# Substitutions in a minibinder against a TnsA endonuclease N-terminal domain-containing protein

The target is a bacterial TnsA endonuclease N-terminal domain-containing protein.

Target sequence: MVYQRTTEQKRHDLANARAYEDYVAVQVGVPVHTRFDARDDLDIWHPGWMLEIKEKNQPLTERWHLLDGVEERNLFVLDELTVRKALSWYPGVFLLLRDNAHDHHLPEDQRQPRLFLAPIWEIVGVKRERVDRGGKGKWILDLTDFTRLADEANVPEFAHHALTEQKWKQSHCLGGSVEQV

Starting binder sequence: SRRRRRRREYLENLLDFVQEYAEENGGRFSKDDPFFQRLEELLKKEIDGDVDDMDIVLRLLAYLLAADDDDDEEEIEERFQRPLEFRSPRFS

Co-folded model of the target and the binder:
Amino acid sequence: MVYQRTTEQKRHDLANARAYEDYVAVQVGVPVHTRFDARDDLDIWHPGWMLEIKEKNQPLTERWHLLDGVEERNLFVLDELTVRKALSWYPGVFLLLRDNAHDHHLPEDQRQPRLFLAPIWEIVGVKRERVDRGGKGKWILDLTDFTRLADEANVPEFAHHALTEQKWKQSHCLGGSVEQV
Amino acid sequence: SRRRRRRREYLENLLDFVQEYAEENGGRFSKDDPFFQRLEELLKKEIDGDVDDMDIVLRLLAYLLAADDDDDEEEIEERFQRPLEFRSPRFS
């Protein structure tokens, strides 16, 4: 049976995604409630860089276990359209990947998200398995290829460092990390 | 050698993306497109050569991707179903 979301479910899902986007905007110090009516803009616009947010809210079913040697909790599915959109704004684009699924078996009050951050130039060069689902390309990625963040508030420091001091050298290392002071 | 292997894997993954995009973009650009040929040439030189200038490669790729508008219809439909509140920074 094909599951379809009702209009009410779609509206609820959008409101939840919008709330997290607004939270991140506050954490990185930009105005909330930014909208585009006619264009597909990125989620967060900061002076000097942009941020796209993607969330994994459910464990992946077995059909997505296509990246050899990677446990399901570390798999992340990313739309190729997201990658193309983000890359068209190179160099100042980062993806914040929020994993709400690795501890899905726990009670909600015991869950802790994992946060991963990558510049777009890292995303396009990491190992992936590409599949076509419903006429759109999907990339299956390994979250352990990206920098683990403790807090959304750490995004600006990472972005600034990557863009001004070591962005391209870190891309060639394929395990870009924020250098610590 | 480990750094050279990682660099090669990165460049090959990027070349795969570029080639897949050209094949699936339905003639938006093709193997005959001068910009695609230039991009592919640069990537192959980076794989084989000593020059390490990925910024040029990625900026050329970004230019090619910015001309792609094959997802406009879905975004227009979504816009109709959302309340208008503020303009994005891109238009303000």
């Amino acid at each position: 049976m094909v599951y379809q979301r009702t209009t009410e479910q779609k509206r609820h899902d959008l409101a939840n995604a919008r709330a997290y986007e607004d939270y991140v905007a506050v954490q990185v110090g930009v105005p909330v409630h930014t909208r585009f009516d006619a264009r597909d803009d990125l989620d967060i616009w900061h002076p000097g860089w942009m941020l796209e947010i993607k969330e994994k809210n459910q464990p992946l079913t077995e059909r997505w276990h296509l990246l050899d040697g990677v446990e399901e909790r570390n798999l992340f599915v990313l739309d190729e359209l997201t990658v193309r959109k983000a890359l068209s704004w190179y160099p100042g684009v980062f993806l914040l990947l929020r994993d709400n699924a690795h501890d899905h078996h726990l009670p909600e009050d015991q869950r802790q998200p994992r946060l991963f951050l990558a510049p777009i130039w890292e995303i396009v060069g990491v190992k992936r398995e590409r599949v076509d689902r419903g006429g759109k390309g999907k990339w299956i990625l390994d979250l352990t290829d990206f920098t683990r963040l403790a807090d959304e508030a750490n995004v600006p420091e990472f972005a600034h460092h990557a863009l001004t001091e070591q962005k391209w050298k870190q891309s060639h290392c394929l395990g870009g990390s924020v250098e610590q002071v | 050698s480990r750094r050279r292997r990682r660099r090669r894997e990165y460049l090959e993954n990027l070349l795969d993306f570029v080639q897949e995009y050209a094949e699936e973009n339905g003639g938006r650009f093709s193997k005959d497109d001068p910009f695609f040929q230039r991009l592919e040439e640069l990537l192959k030189k980076e794989i084989d050569g000593d020059v390490d200038d990925m910024d040029i490669v990625l900026r050329l790729l970004a230019y090619l991707l910015a001309a792609d508008d094959d997802d406009d219809e879905e975004e227009i439909e979504e816009r109709f179903q959302r309340p208008l509140e503020f303009r994005s920074p891109r238009f303000s």

All structures and binding outcomes described here are computed predictions, not measurements.

## Helix 1 and its partner, helix 3

In round 1, Asn13Asp/Leu14Phe/Glu75Lys ranks far worse than the starting design. Originally, Asn13 in binder helix 1 hydrogen-bonds to the backbone of target Gly125, Leu14 rests against target Val124, and loop residue Glu75 lies near target Asp40. The variant cannot be placed reliably. Aspartate lacks asparagine's hydrogen-bond donor, which may matter, but no single substitution can be blamed.

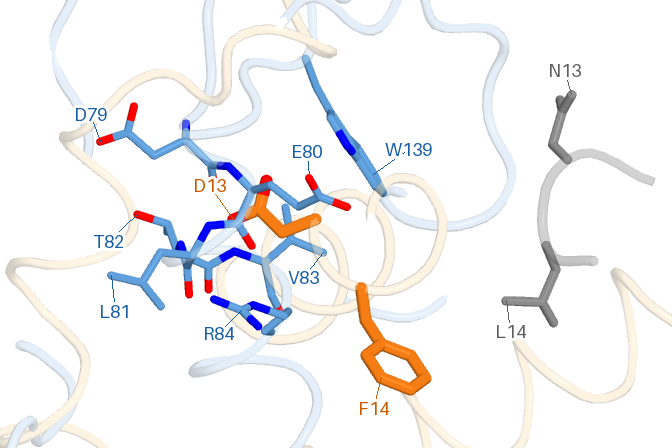
Asn13Asp/Leu14Phe overlaid on the earlier pose near target Val83, Arg84 and Trp139, with old side chains gray, new ones orange and target residues blue. Only one of the repeated predictions is pictured each time, with dashes for its possible hydrogen bonds; the description keeps to bonds found in a majority of the models.

Round 2, Glu20Met/Glu24Lys/Ala62Val, is expected to reduce affinity. Binder Glu20 and Glu24, around the end of helix 1, both pair with target Arg130, and Glu20 also with target Arg128. In the variant's different pose, Met20 merely leans on Arg130, Lys24 has no lasting partner, and position 62 in helix 3 moves from target Ser88 to Leu87. The lost salt bridges are a plausible cause.

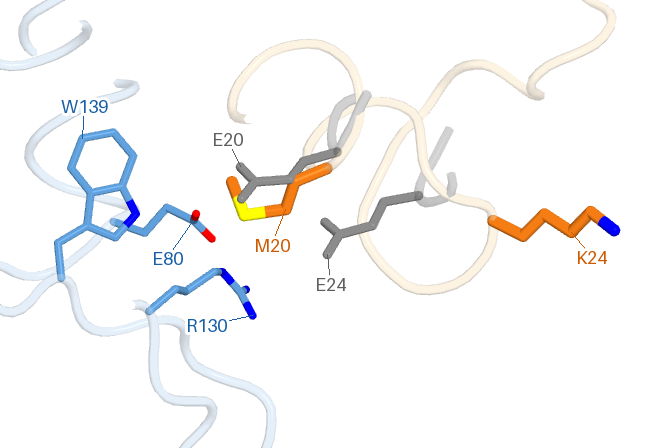
Glu20Met/Glu24Lys in the new pose, with target Glu80, Arg130 and Trp139.

Arg6Ser/Arg7Trp/Leu58Asn, in round 3, scores far below the starting design. Binder Arg6 originally grazes target residues 172–174, Arg7 lies against target His172, and Leu58 in helix 3 meets target Tyr90. No dependable pose emerges. A polar amide may be a poor replacement for leucine beside an aromatic ring, though the arginine changes could also contribute.

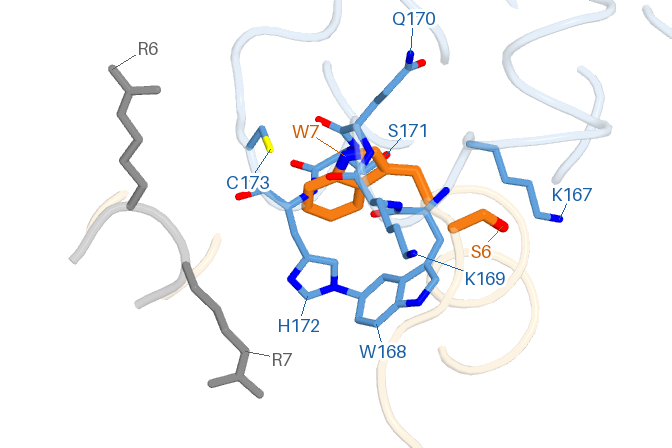
Arg6Ser/Arg7Trp overlaid on the earlier pose, beside target Lys167 through Cys173.

For round 4, Glu46Leu/Met54Ile/Arg90Tyr, the predicted effect is positive, and the variant becomes the current lead. The binder adopts a different pose: where Met54 in helix 3 met target Trp168, Ile54 meets target Gln170 and Leu174. Binder positions 46 (helix 2) and 90 (a loop) have no persistent target contact before or after. An aliphatic side chain may suit Leu174, but its contribution is not isolated.

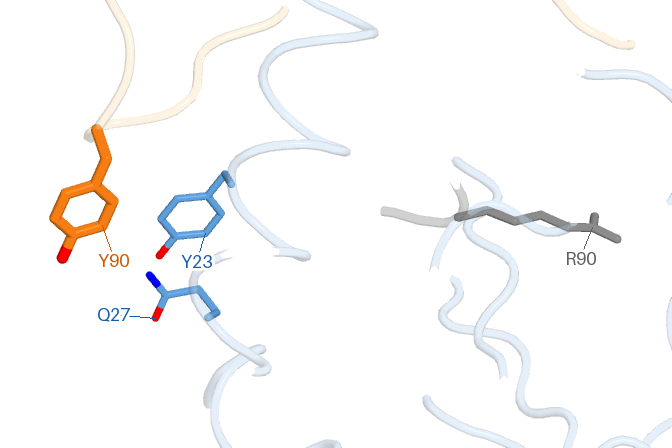
Binder Arg90Tyr in the new pose, with target Tyr23 and Gln27.

In round 5, Leu58Ile/Gln81Met/Arg87His ranks far worse than the current lead. Binder Ile58 touches target Tyr90 and Trp121, as leucine does. Loop position 81 loses only glancing contacts, and position 87 stays unengaged. The pose shifts, separating binder Phe17 from target Leu87 while adding salt bridges to target Arg128. Isoleucine's β-branch may disturb the fit, but the contacts do not clearly explain so large a drop.

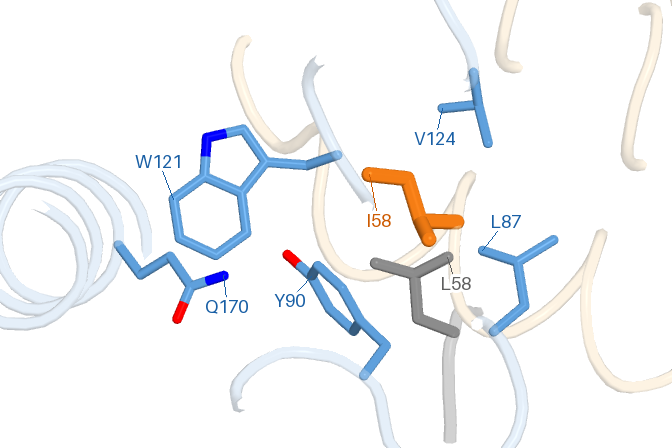
Leu58Ile among target Leu87, Tyr90, Trp121 and Val124.

## Helix 1 along target residues 121–132

Round 6 introduces Arg7Leu/Tyr10Phe/Asn13Met, which is expected to reduce affinity greatly. In the current lead, binder Arg7 contacts target Leu174, Tyr10 hydrogen-bonds to the backbone of target Trp121, and Asn13 to that of target Gly125 and Val126. The variant has no reliable placement. Neither phenylalanine nor methionine can reproduce these bonds, whose loss may leave the helix unanchored.

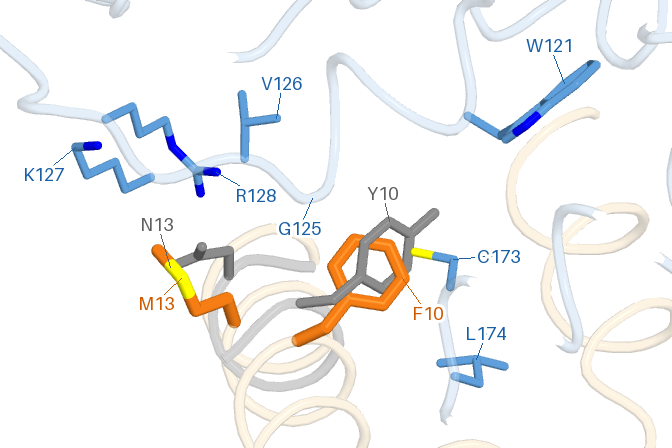
Tyr10Phe/Asn13Met overlaid on the earlier pose, with target Trp121, Gly125, Val126 and Arg128.

The predicted effect of Arg6Asn/Leu11Val/Glu20Lys in round 7 is negative. Binder position 6 remains unengaged, while the shorter Val11 no longer reaches target Leu174. Lys20 pairs with target Glu129 where glutamate paired with Arg130, and binder Asn13 loses its bond to target Val126. The new salt bridge apparently does not cover these losses.

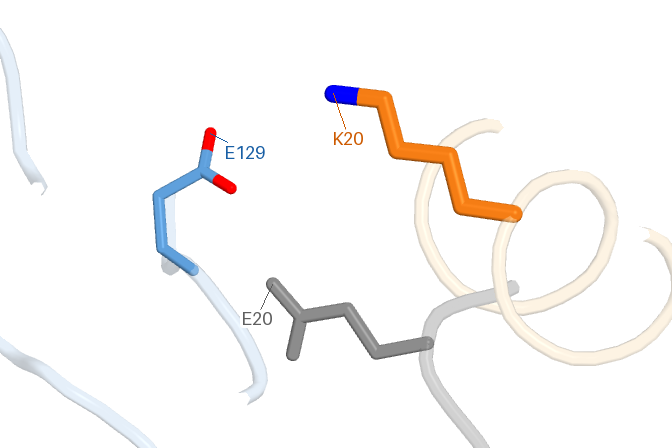
Glu20Lys in the new pose, with target Glu129.

Glu9Gln/Glu24Lys/Gln81Ala scores below the current lead in round 8. Binder positions 9 and 81 give up only faint contacts. Lys24 pairs with target Asp132 but faces the like charge of target Arg130, formerly the partner of Glu24. Together with rounds 2 and 7, this suggests that the patch prefers acidic partners, although every lysine arrives with other substitutions.

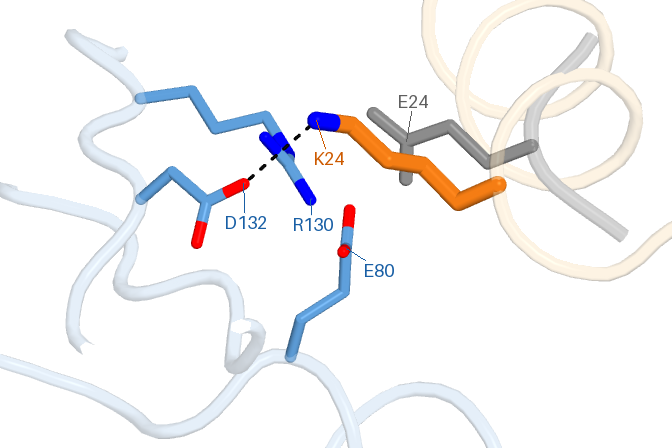
Glu24Lys with target Glu80, Arg130 and Asp132.

## The Leu174 and Arg130 patches of the target

Round 9, Ile54Val alone, ranks about the same and is not carried forward. Binder Val54 keeps the contact with target Leu174 but not Gln170. Elsewhere, binder Leu58 leaves target Trp121, and binder Glu20 gains a salt bridge to target Arg128. Isoleucine's extra carbon appears dispensable.

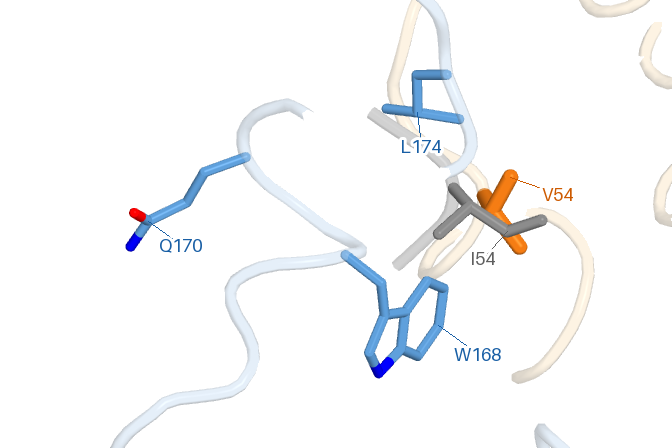
Ile54Val with target Trp168, Gln170 and Leu174.

In round 10, Glu20Asp/Glu24Asp/Ile54Leu is expected to enhance affinity and becomes the current lead. Binder Asp20 retains the salt bridge to target Arg130 and now also lies against it. Asp24 switches from Arg130 to target Arg84 and touches Gly135, while Leu54 stays on target Leu174. Binder Phe17 gains target Val83 and Arg84, and binder Asp72 pairs with target Lys136. Shorter acids may allow a closer approach while preserving charge, but the three effects cannot be separated.

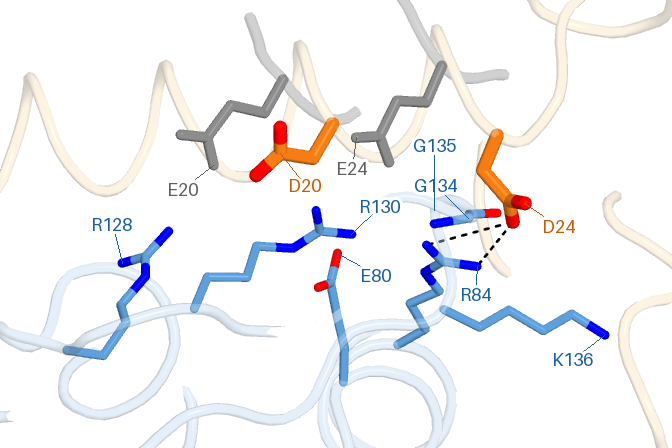
Glu20Asp/Glu24Asp with target Glu80, Arg84, Arg130 and Gly135.

## Nonpolar contacts and the binder's outer loops

Leu14Phe/Glu73Trp/Ser92Asn ranks worse in round 11. Binder Phe14 still meets target Val124, but loop position 73 loses target Arg39, and position 92 its light touch on target Thr61. The salt bridge between binder Asp20 and target Arg130 also disappears. The bulkier ring may displace helix 1, consistent with round 1, though neither round isolates it.

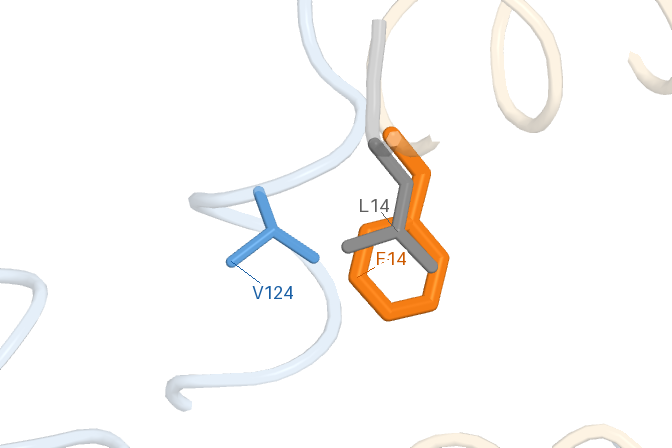
Leu14Phe beside target Val124.

For Glu85Asn in round 12, the predicted effect is neutral, and the current lead stands. Neither side chain at this binder loop position steadily engages the target, which probably explains why removing the charge matters little.

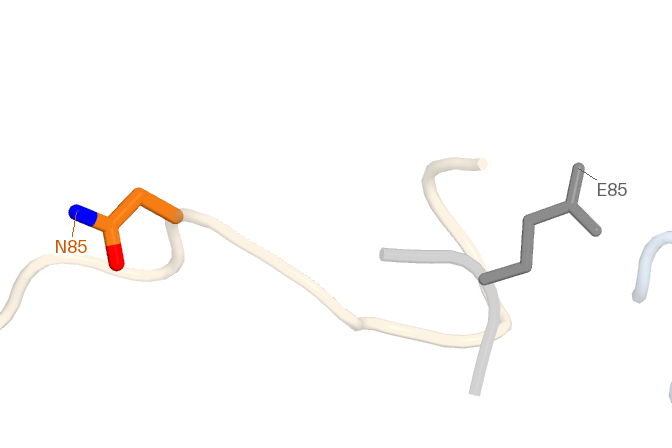
Glu85Asn in the new pose, with no target residue close enough to draw.

Round 13, Leu46Phe, scores below the current lead. Leu46 in binder helix 2 only brushes target Ser171, whereas phenylalanine reaches target Leu174. As the pose shifts, binder Phe17 loses target Leu87 and binder Asp24 loses its salt bridge to target Arg84. The added bulk seems to gain one contact at the expense of more useful ones.

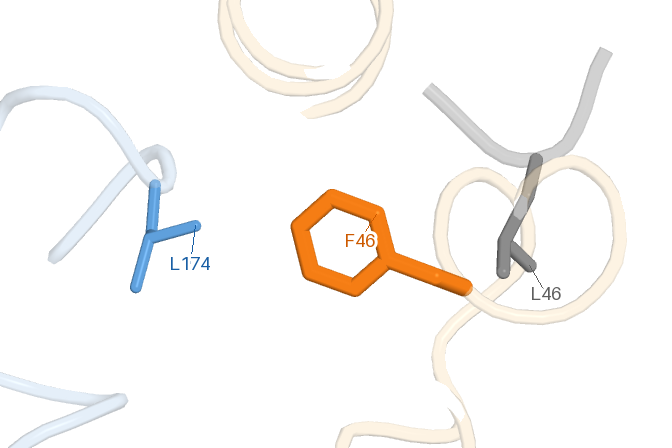
Leu46Phe in the new pose, with target Leu174.

In round 14, Leu65Ala ranks better and becomes the current lead. Leu65 in binder helix 3 contacts target Arg84, Leu87 and Ser88, and alanine keeps the latter two. Binder Asp24 now engages Arg84 through a backbone hydrogen bond instead of a salt bridge, and binder Asn13 settles against target Val126. The gain belongs to this one substitution, perhaps because a methyl group leaves the helices more room to seat.

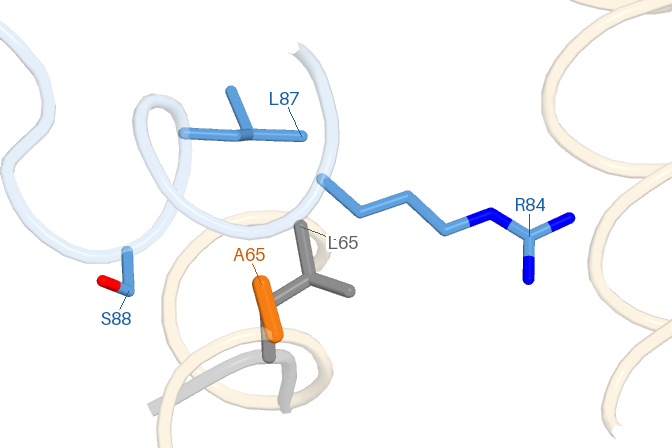
Leu65Ala with target Arg84, Leu87 and Ser88.

Round 15, Leu46Glu/Glu85Ser/Tyr90Phe, is expected to reduce affinity. Binder positions 46 and 85 lose marginal contacts with target Ser171 and Glu108, respectively, and binder position 90 remains unengaged. In the shifted pose, binder Ala62 and Asp70 part from target Tyr90 and Leu81. The direct contacts explain little, so the effect may be indirect.

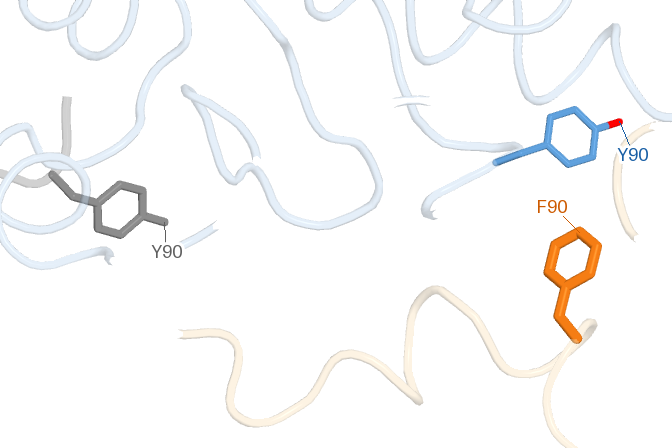
Binder Tyr90Phe in the new pose, with the target's own Tyr90.

## The whole interface

The best design is that of round 14, which carries Glu20Asp/Glu24Asp/Glu46Leu/Met54Leu/Leu65Ala/Arg90Tyr. It ranks far better than the start, and its interface is predicted with confidence.

Final binder sequence: SRRRRRRREYLENLLDFVQDYAEDNGGRFSKDDPFFQRLEELLKKLIDGDVDDLDIVLRLLAYLAAADDDDDEEEIEERFQRPLEFRSPYFS

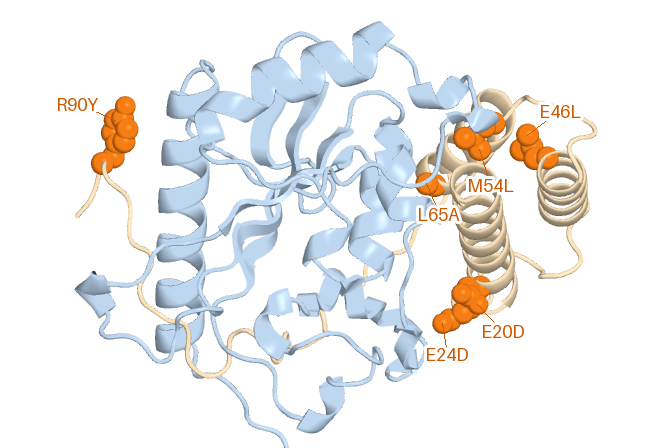
The final complex, with the target pale blue, the binder pale orange and side chains that differ from the start as orange spheres.

On binder helix 1, the predictions favor hydrogen-bonding side chains, Tyr10 and Asn13, facing the target backbone at Trp121 and Gly125. Nonpolar residues accompany them, with Leu14 on target Val124 and Phe17 among target Val83, Arg84, Leu87 and Trp139. Short acids at binder positions 20 and 24 complement target Arg130.

On binder helix 3, they favor an aliphatic residue at 54 against target Leu174, leucine at 58 against target Tyr90, and the small alanine at 65 against target Leu87 and Ser88. At binder position 46, leucine is preferred to phenylalanine.

The predictions also argue against lysine at binder positions 20 and 24, phenylalanine at 14, isoleucine or asparagine at 58, and loss of the hydrogen-bond donors at 10 and 13, although these cautions rest on combined substitutions.